User: A tryptophan sits on a loop at the site I want to discuss, on a type II toxin-antitoxin system VapC family toxin from a Chloroflexota bacterium.

The target sequence is: MTAYIDSSAILAIEFREDGYQGVLDRIGEHEDIVASNLVEAEIRAATAREQRTFNQPLHSNITWIYTNRPLTNEFDRVLRVGYLRGADLWHVAVALYASPDPSQISFITLDTRQRNVARELGFQT

The starting minibinder, 65 residues long, is: SNEELAEIVKGLSRDEIIALIRSYKKAARETGDPEIREAYRFLMYYVADNLGFSLSELIFRFPSN

The predicted pose of the binder on its target:
Amino acid sequence: MTAYIDSSAILAIEFREDGYQGVLDRIGEHEDIVASNLVEAEIRAATAREQRTFNQPLHSNITWIYTNRPLTNEFDRVLRVGYLRGADLWHVAVALYASPDPSQISFITLDTRQRNVARELGFQT
Amino acid sequence: SNEELAEIVKGLSRDEIIALIRSYKKAARETGDPEIREAYRFLMYYVADNLGFSLSELIFRFPSN
């Protein structure tokens, strides 16, 4: 079973923030973990803000989800359920783009509003 | 034990460490054994803290070369 992971969850395990052990447990329950290419930008930005070193050779081997069209329809679908600000909206929209049947995908996030929207859309949360 | 796992990974190559962590992940998922889950968690953070791995490279599957 595949899980889509949001930046809030990735950053929690990178920086050992509250909830990180639960995120790691969720990751361990899934064979495949996928994410948007935006996650790299978000990790690099957070790492630079914290004055840490990002390990460049390692990210080149990750298969990110890249979109090949505008996600206008996905944004509309998400926003009918509830408001999410830009990056949070993007992550849920990319997860919809990657999986026409959300019931087959877990959405891993530490953001309660995002989780509630994803659950309403049919993702496992 | 965690001390034994730490000594084992110190003697492994980077690719061997990744394979070991993935085998623990698979075993934890398939058996539901809490001891295996704890070993997986320990290995993830031990190699990130001490051996120069990023957690992202350990989490995300990458294509075969």

How do they meet?

Model: Every structure and binding outcome here is computed rather than measured. That tryptophan, target Trp64, touches binder Phe60. Nearby, binder Ile59 lies against target isoleucines, and binder helix 3 covers target Leu24. Each trial changes the baseline, meaning the best binder so far.

User: Binder Gly52, in a loop, grazes target Asn55. How does Gly52 to Val change affinity?

Model: It probably lowers it, so the baseline stays. The variant has no reliable predicted placement on the target. Glycine may allow a turn between helices that branched valine cannot easily make.

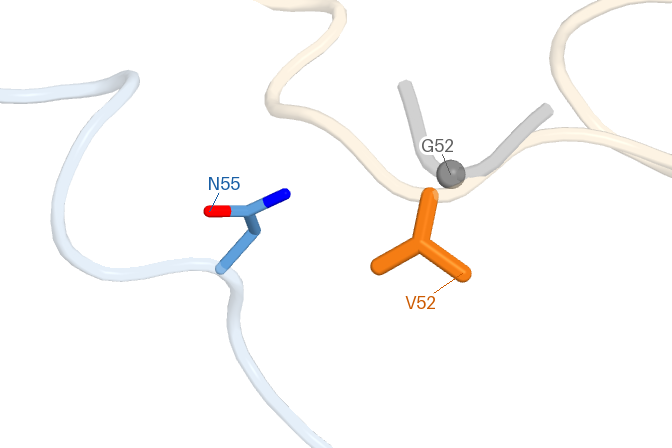
Gly52 to Val overlaid on the earlier pose near target Asn55, with the old residue gray, the new orange and the target blue. Only one of the repeated predictions is pictured each time, with dashes for its possible hydrogen bonds; the description keeps to bonds found in a majority of the models.

User: Binder loop residue Ser54 brushes target Asn55 and Leu58, while binder Arg61 forms a salt bridge with target Asp32. Following Ser54 to Asp and Arg61 to Gly, how does binding compare with the baseline?

Model: It is predicted to be worse. No convincing complex emerges. Added negative charge or a floppier tail could be responsible, but the changes cannot be separated.

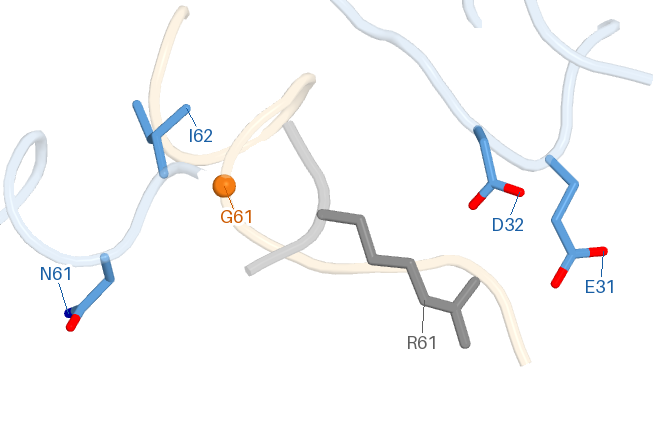
Arg61 to Gly overlaid on the earlier pose, with target Glu31, Asp32, Asn61 and Ile62.

User: Phe62, in the binder's tail, rests against target Asn61. Is Phe62 to Lys bad news for binding?

Model: Neither good nor bad, by prediction, and it is not kept. Lys62 makes a backbone hydrogen bond with target Asn61, while binder Arg61 loses its salt bridge. The aromatic ring seems dispensable.

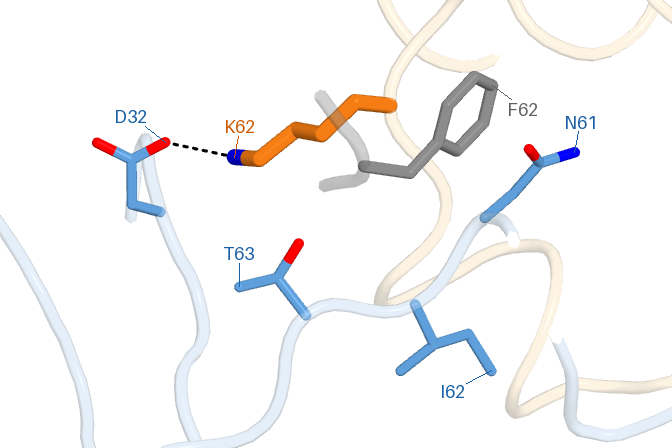
Phe62 to Lys beside target Asp32, Asn61, Ile62 and Thr63.

User: Glu57, in binder helix 4, only skims target Asn55 and Leu58. What does Glu57 to Pro do to affinity?

Model: It probably lowers it. The binder's placement becomes uncertain. Proline lacks the backbone hydrogen that helices use for bonding, so it may distort this one.

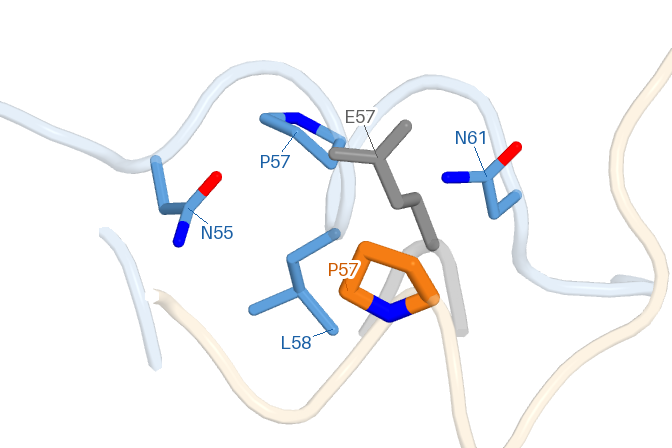
Glu57 to Pro near target Asn55, Pro57, Leu58 and Asn61.

User: Ser56, in the same helix, hydrogen-bonds to target Glu14, and binder Phe62 contacts target Asn61. How does the binder compare after Ser56 to Leu and Phe62 to Pro?

Model: It is predicted to bind better, and both changes enter the baseline. Leu56 nestles against target Ile10, His59 and Ile62, Pro62 makes no consistent contact, and binder Phe60 loses touch with target Trp64. Nonpolar burial plausibly outweighs the lost hydrogen bonds, though neither change is tested alone.

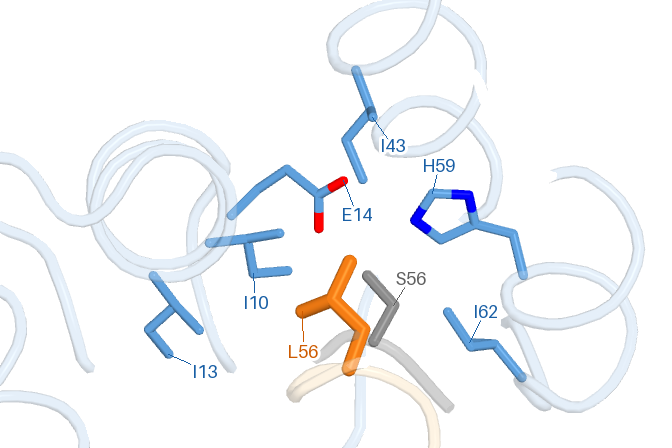
Ser56 to Leu among target Ile10, Glu14, His59 and Ile62.

User: Arg29, in binder helix 2, lies along target Glu29, His30 and Glu31. Does Arg29 to Met hurt?

Model: No, predicted binding is about the same, and arginine stays. Methionine touches the same residues, while binder Leu56 trades target Ile62 for Leu58. A long side chain may matter more here than charge.

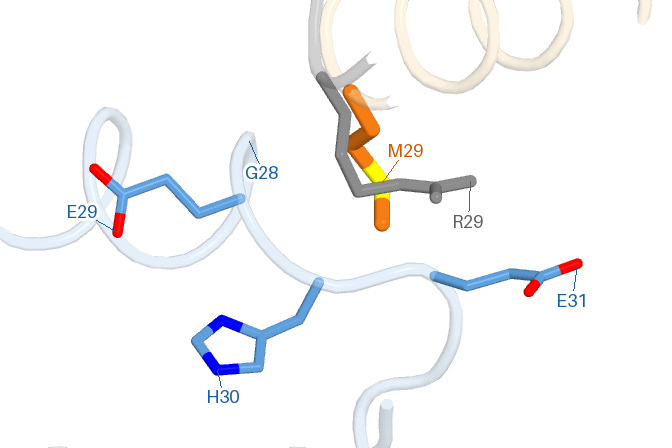
Arg29 to Met alongside target Gly28, Glu29, His30 and Glu31.

User: Ile59, in binder helix 4, sits among target Ile13, Leu24, Ile27 and Ile33. How does Ile59 to Ala change affinity?

Model: It probably lowers it sharply. No dependable bound arrangement appears. Alanine is likely too short to fill this hydrophobic hollow.

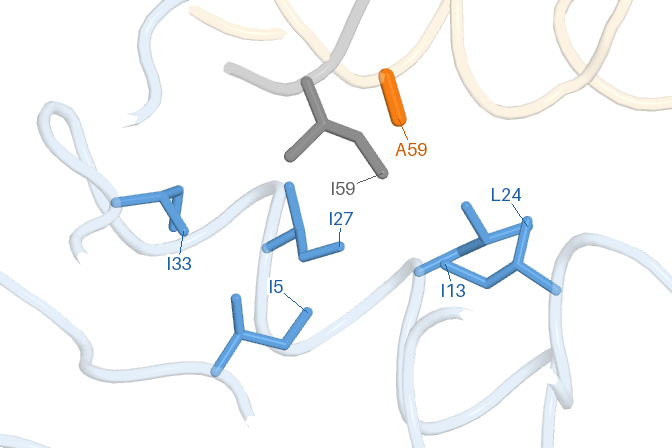
Ile59 to Ala among target Ile13, Leu24, Ile27 and Ile33.

User: Binder Arg61 now only grazes target Asn61, Ile62 and Thr63. Following Arg61 to Ser, how does binding compare?

Model: It is predicted to be comparable, so the baseline stands. Serine has no lasting contact, but arginine apparently has little to give up.

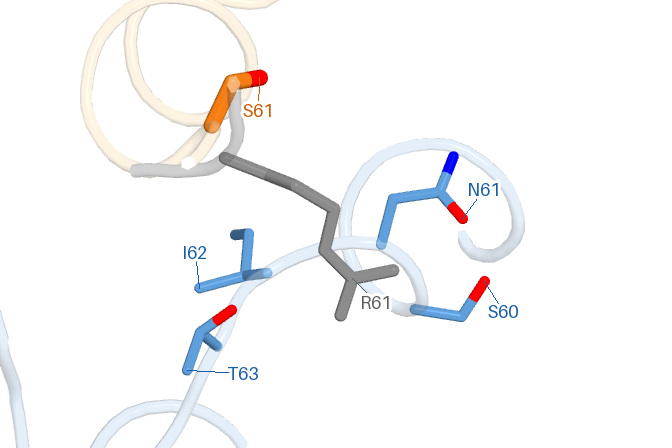
Arg61 to Ser near target Ser60, Asn61, Ile62 and Thr63.

User: At that same lightly engaged position, is Arg61 to Lys bad news?

Model: It is predicted to be neutral and is not adopted. Lysine forms a salt bridge with target Asp32 and a backbone hydrogen bond to target Thr63. These bring no evident gain, perhaps because water competes for such polar groups.

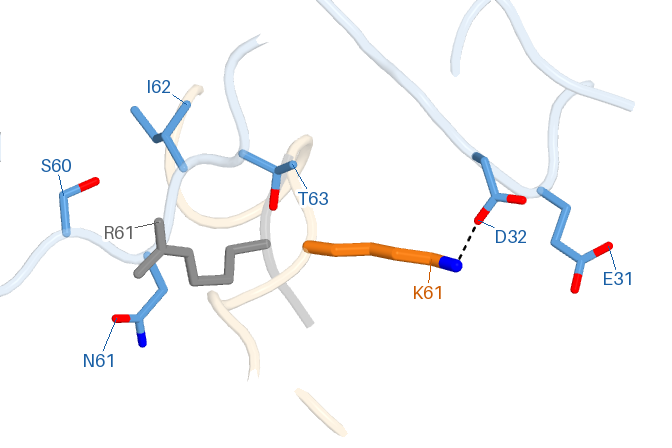
Arg61 to Lys near target Asp32, Asn61 and Thr63.

User: Binder Arg29 still lies along target Glu29 through Glu31, and binder Arg61 brushes target Asn61 through Thr63. How do Arg29 to Lys and Arg61 to Phe affect affinity?

Model: They probably lower it. The complex is too uncertain for contacts to explain why. Each position tolerates other replacements, and this pair does not reveal which change costs more.

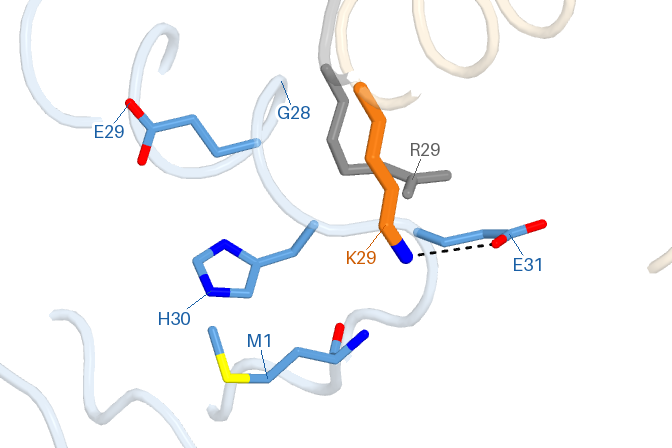
Arg29 to Lys beside target Gly28, Glu29, His30 and Glu31.

User: Binder Ser54 touches target Leu58, and binder Phe60, just past helix 4, contacts target Ile10, Ile33, Val34, Ala35 and Ile62. Where do Ser54 to Leu and Phe60 to Trp leave binding?

Model: Below the baseline, by prediction. The variant finds no trustworthy placement. Tryptophan may be too bulky for this pocket, although the change at 54 could contribute.

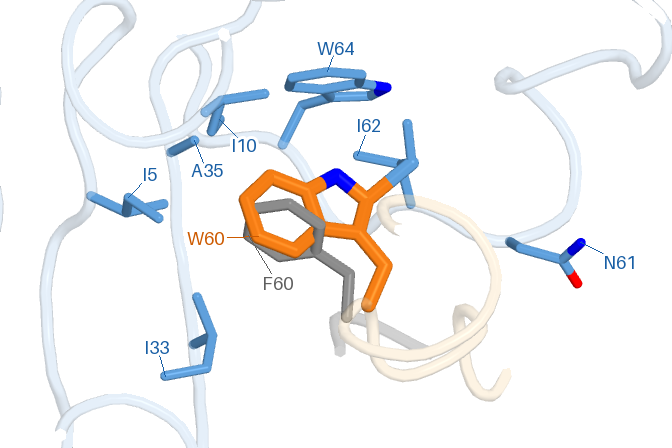
Phe60 to Trp among target Ile10, Ile33, Ala35, Ile62 and Trp64.

User: Tyr45, in binder helix 3, leans on target Tyr20 and Leu24. Is Tyr45 to Met bad news?

Model: No, it is very good news: predicted binding is far better, and this becomes the baseline. Met45 keeps those partners and reaches target Ile13 and Arg16. Binder Arg37, Arg41 and Leu56 also gain contacts with target Asp25, Gln21 and Trp64, respectively. A flexible nonpolar chain probably fits where the rigid ring cannot, letting the binder settle more closely.

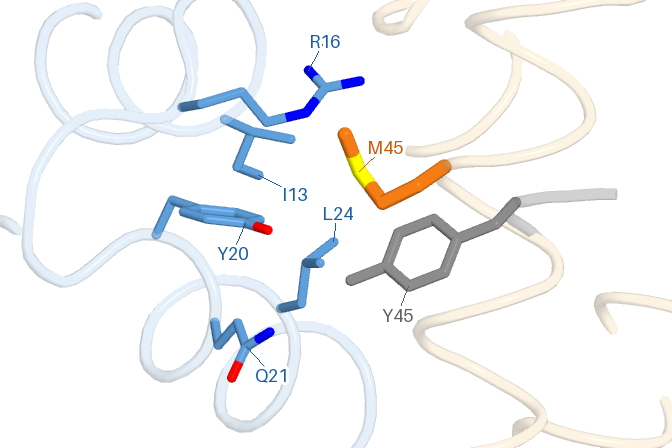
Tyr45 to Met among target Ile13, Arg16, Tyr20, Gln21 and Leu24.

User: In binder helix 2, Arg14 touches target Leu58, while Lys25 lies against target Gly28 and hydrogen-bonds to the backbone of target His30. How do Arg14 to Ile and Lys25 to Leu change affinity?

Model: They probably lower it greatly. No reliable complex remains. Leucine cannot supply lysine's side-chain hydrogen bond, which is one plausible cause, but the change at 14 may matter too.

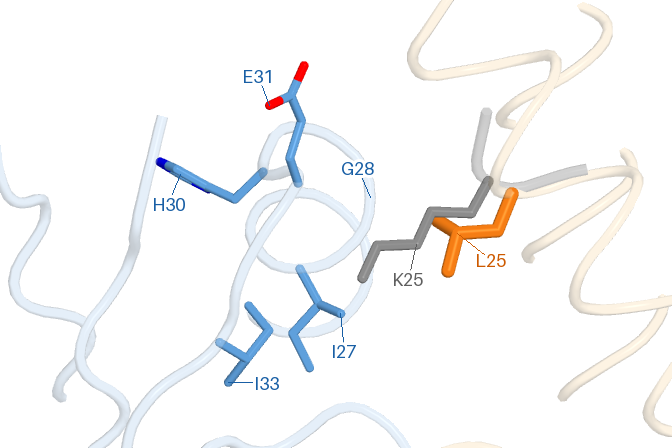
Lys25 to Leu near target Ile27, Gly28, His30 and Glu31.

User: Binder Ser54 now hydrogen-bonds to target His59, and binder Leu56 contacts target Ile10, His59, Ile62 and Trp64. How does the binder compare after Ser54 to Lys and Leu56 to Asp?

Model: It is expected to bind worse. Lys54 lies against target Phe54, Gln56 and Leu58, while Asp56 touches target Leu58 and Ile62. Placing a carboxylate among nonpolar groups is likely costly, though the lost serine hydrogen bond may share the blame.

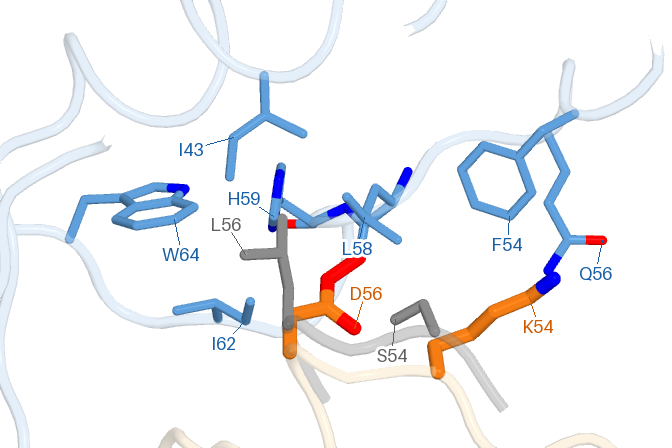
Leu56 to Asp and Ser54 to Lys near target Phe54, Leu58, His59, Ile62 and Trp64.

User: Met44, in binder helix 3, covers target Leu24, and binder Ile59 now meets target Ile10, Ile27 and Ile33. Are Met44 to Gly and Ile59 to Met bad news?

Model: Yes, predicted binding is far worse. The binder has no clear placement. Glycine removes a side chain and may loosen the helix, while methionine lacks isoleucine's branched shape. Either could be responsible.

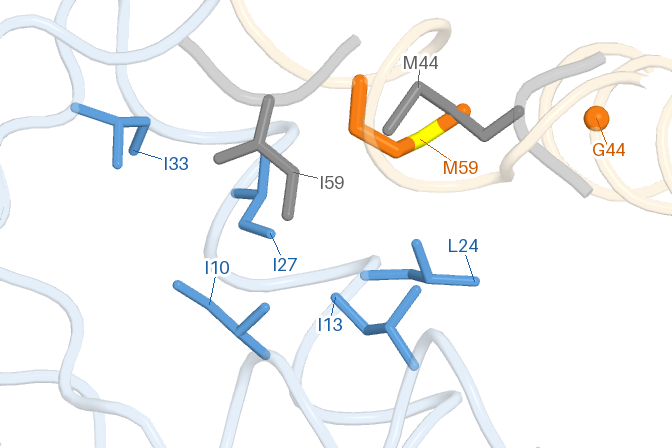
Ile59 to Met and Met44 to Gly among target Ile10, Ile13, Leu24, Ile27 and Ile33.

User: With binder Ile59 against those same target isoleucines, what does Ile59 to Arg alone do to affinity?

Model: It probably reduces it severely. No credible bound structure results, presumably because a long, charged side chain suits this greasy hollow poorly.

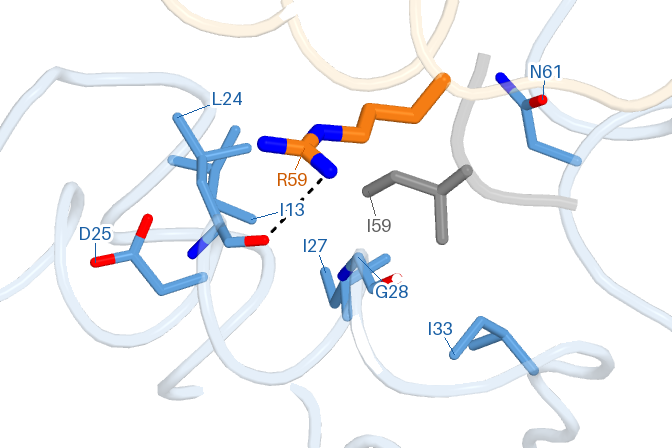
Ile59 to Arg near target Ile13, Leu24, Ile27 and Ile33.

User: Binder Arg14 still touches target Leu58, and binder Ile59 occupies that hollow. Following Arg14 to Tyr and Ile59 to Trp, how does binding compare?

Model: It is predicted to be far worse than the baseline. The placement is again unresolved. Tryptophan may overfill the hollow, consistent with a need for isoleucine's size and shape, although the tyrosine's effect is unknown.

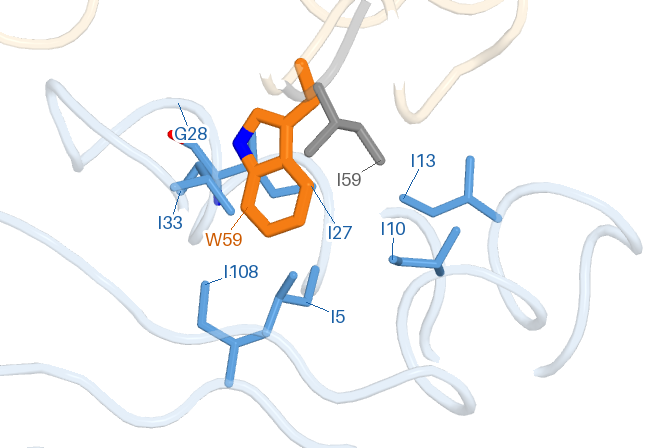
Ile59 to Trp overlaid on the earlier pose, among target Ile10, Ile13, Ile27 and Ile33.

User: Binder Phe60 now contacts target Ile5, Ile10, Ile33, Val34, Ala35, Ile62 and Trp64. Is Phe60 to Leu bad news?

Model: No, predicted binding improves, and leucine joins the baseline. It retains target Ile33, Val34, Ile62 and Trp64. Binder Phe53 and Ser54 gain hydrogen bonds to target Asn55, while binder Arg41 leaves target Gln21 and binder Arg61 loses a salt bridge with target Asp32. The smaller side chain may let the loop before helix 4 seat more closely.

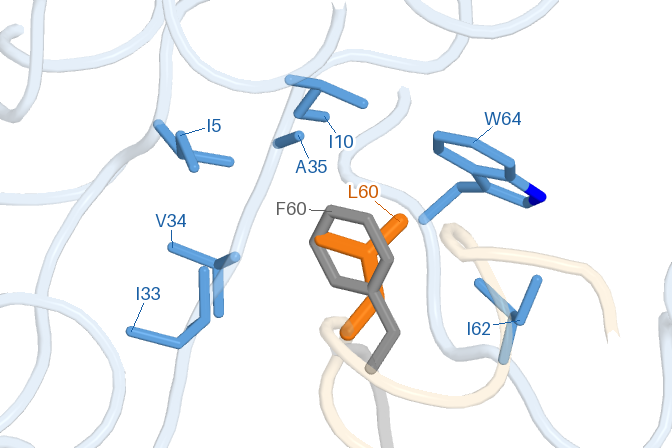
Phe60 to Leu among target Ile33, Val34, Ala35, Ile62 and Trp64.

User: Which design comes out best overall?

Model: The one combining Tyr45 to Met, Ser56 to Leu, Phe60 to Leu and Phe62 to Pro. It is predicted to bind far better than the start, with a confidently modelled interface.

Its sequence is: SNEELAEIVKGLSRDEIIALIRSYKKAARETGDPEIREAYRFLMMYVADNLGFSLLELILRPPSN

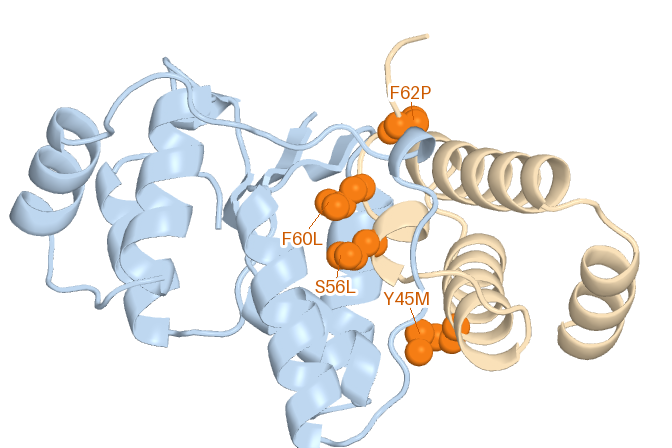
The final complex, with the target pale blue, the binder pale orange and side chains that differ from the start as orange spheres.

User: What does this target want from a binder?

Model: The predictions favor medium-sized nonpolar side chains fitted to its hydrophobic surface. Binder position 59 wants isoleucine against target Ile10, Ile27 and Ile33, as every variant replacing it fares far worse. Methionine beats tyrosine at binder 45, beside target Tyr20 and Leu24, and leucine beats phenylalanine at binder 60, beside target Trp64. Leucine also looks suitable at binder 56, though that evidence comes from paired changes.

Around this core, the best design keeps binder Lys25 hydrogen-bonded to the target backbone, and salt bridges from binder Arg41 and Asp49 to target Asp25 and Arg16, none tested alone. Binder positions 29, 61 and 62 accept some substitutions, and extra polar contacts in the tail bring no clear gain.

The predictions argue against shrinking or charging binder 59, putting proline within helix 4, or replacing binder Gly52 with valine. More tentatively, they disfavor tryptophan at binder 59 or 60 and aspartate at 56. Fit appears to count for more than bulk.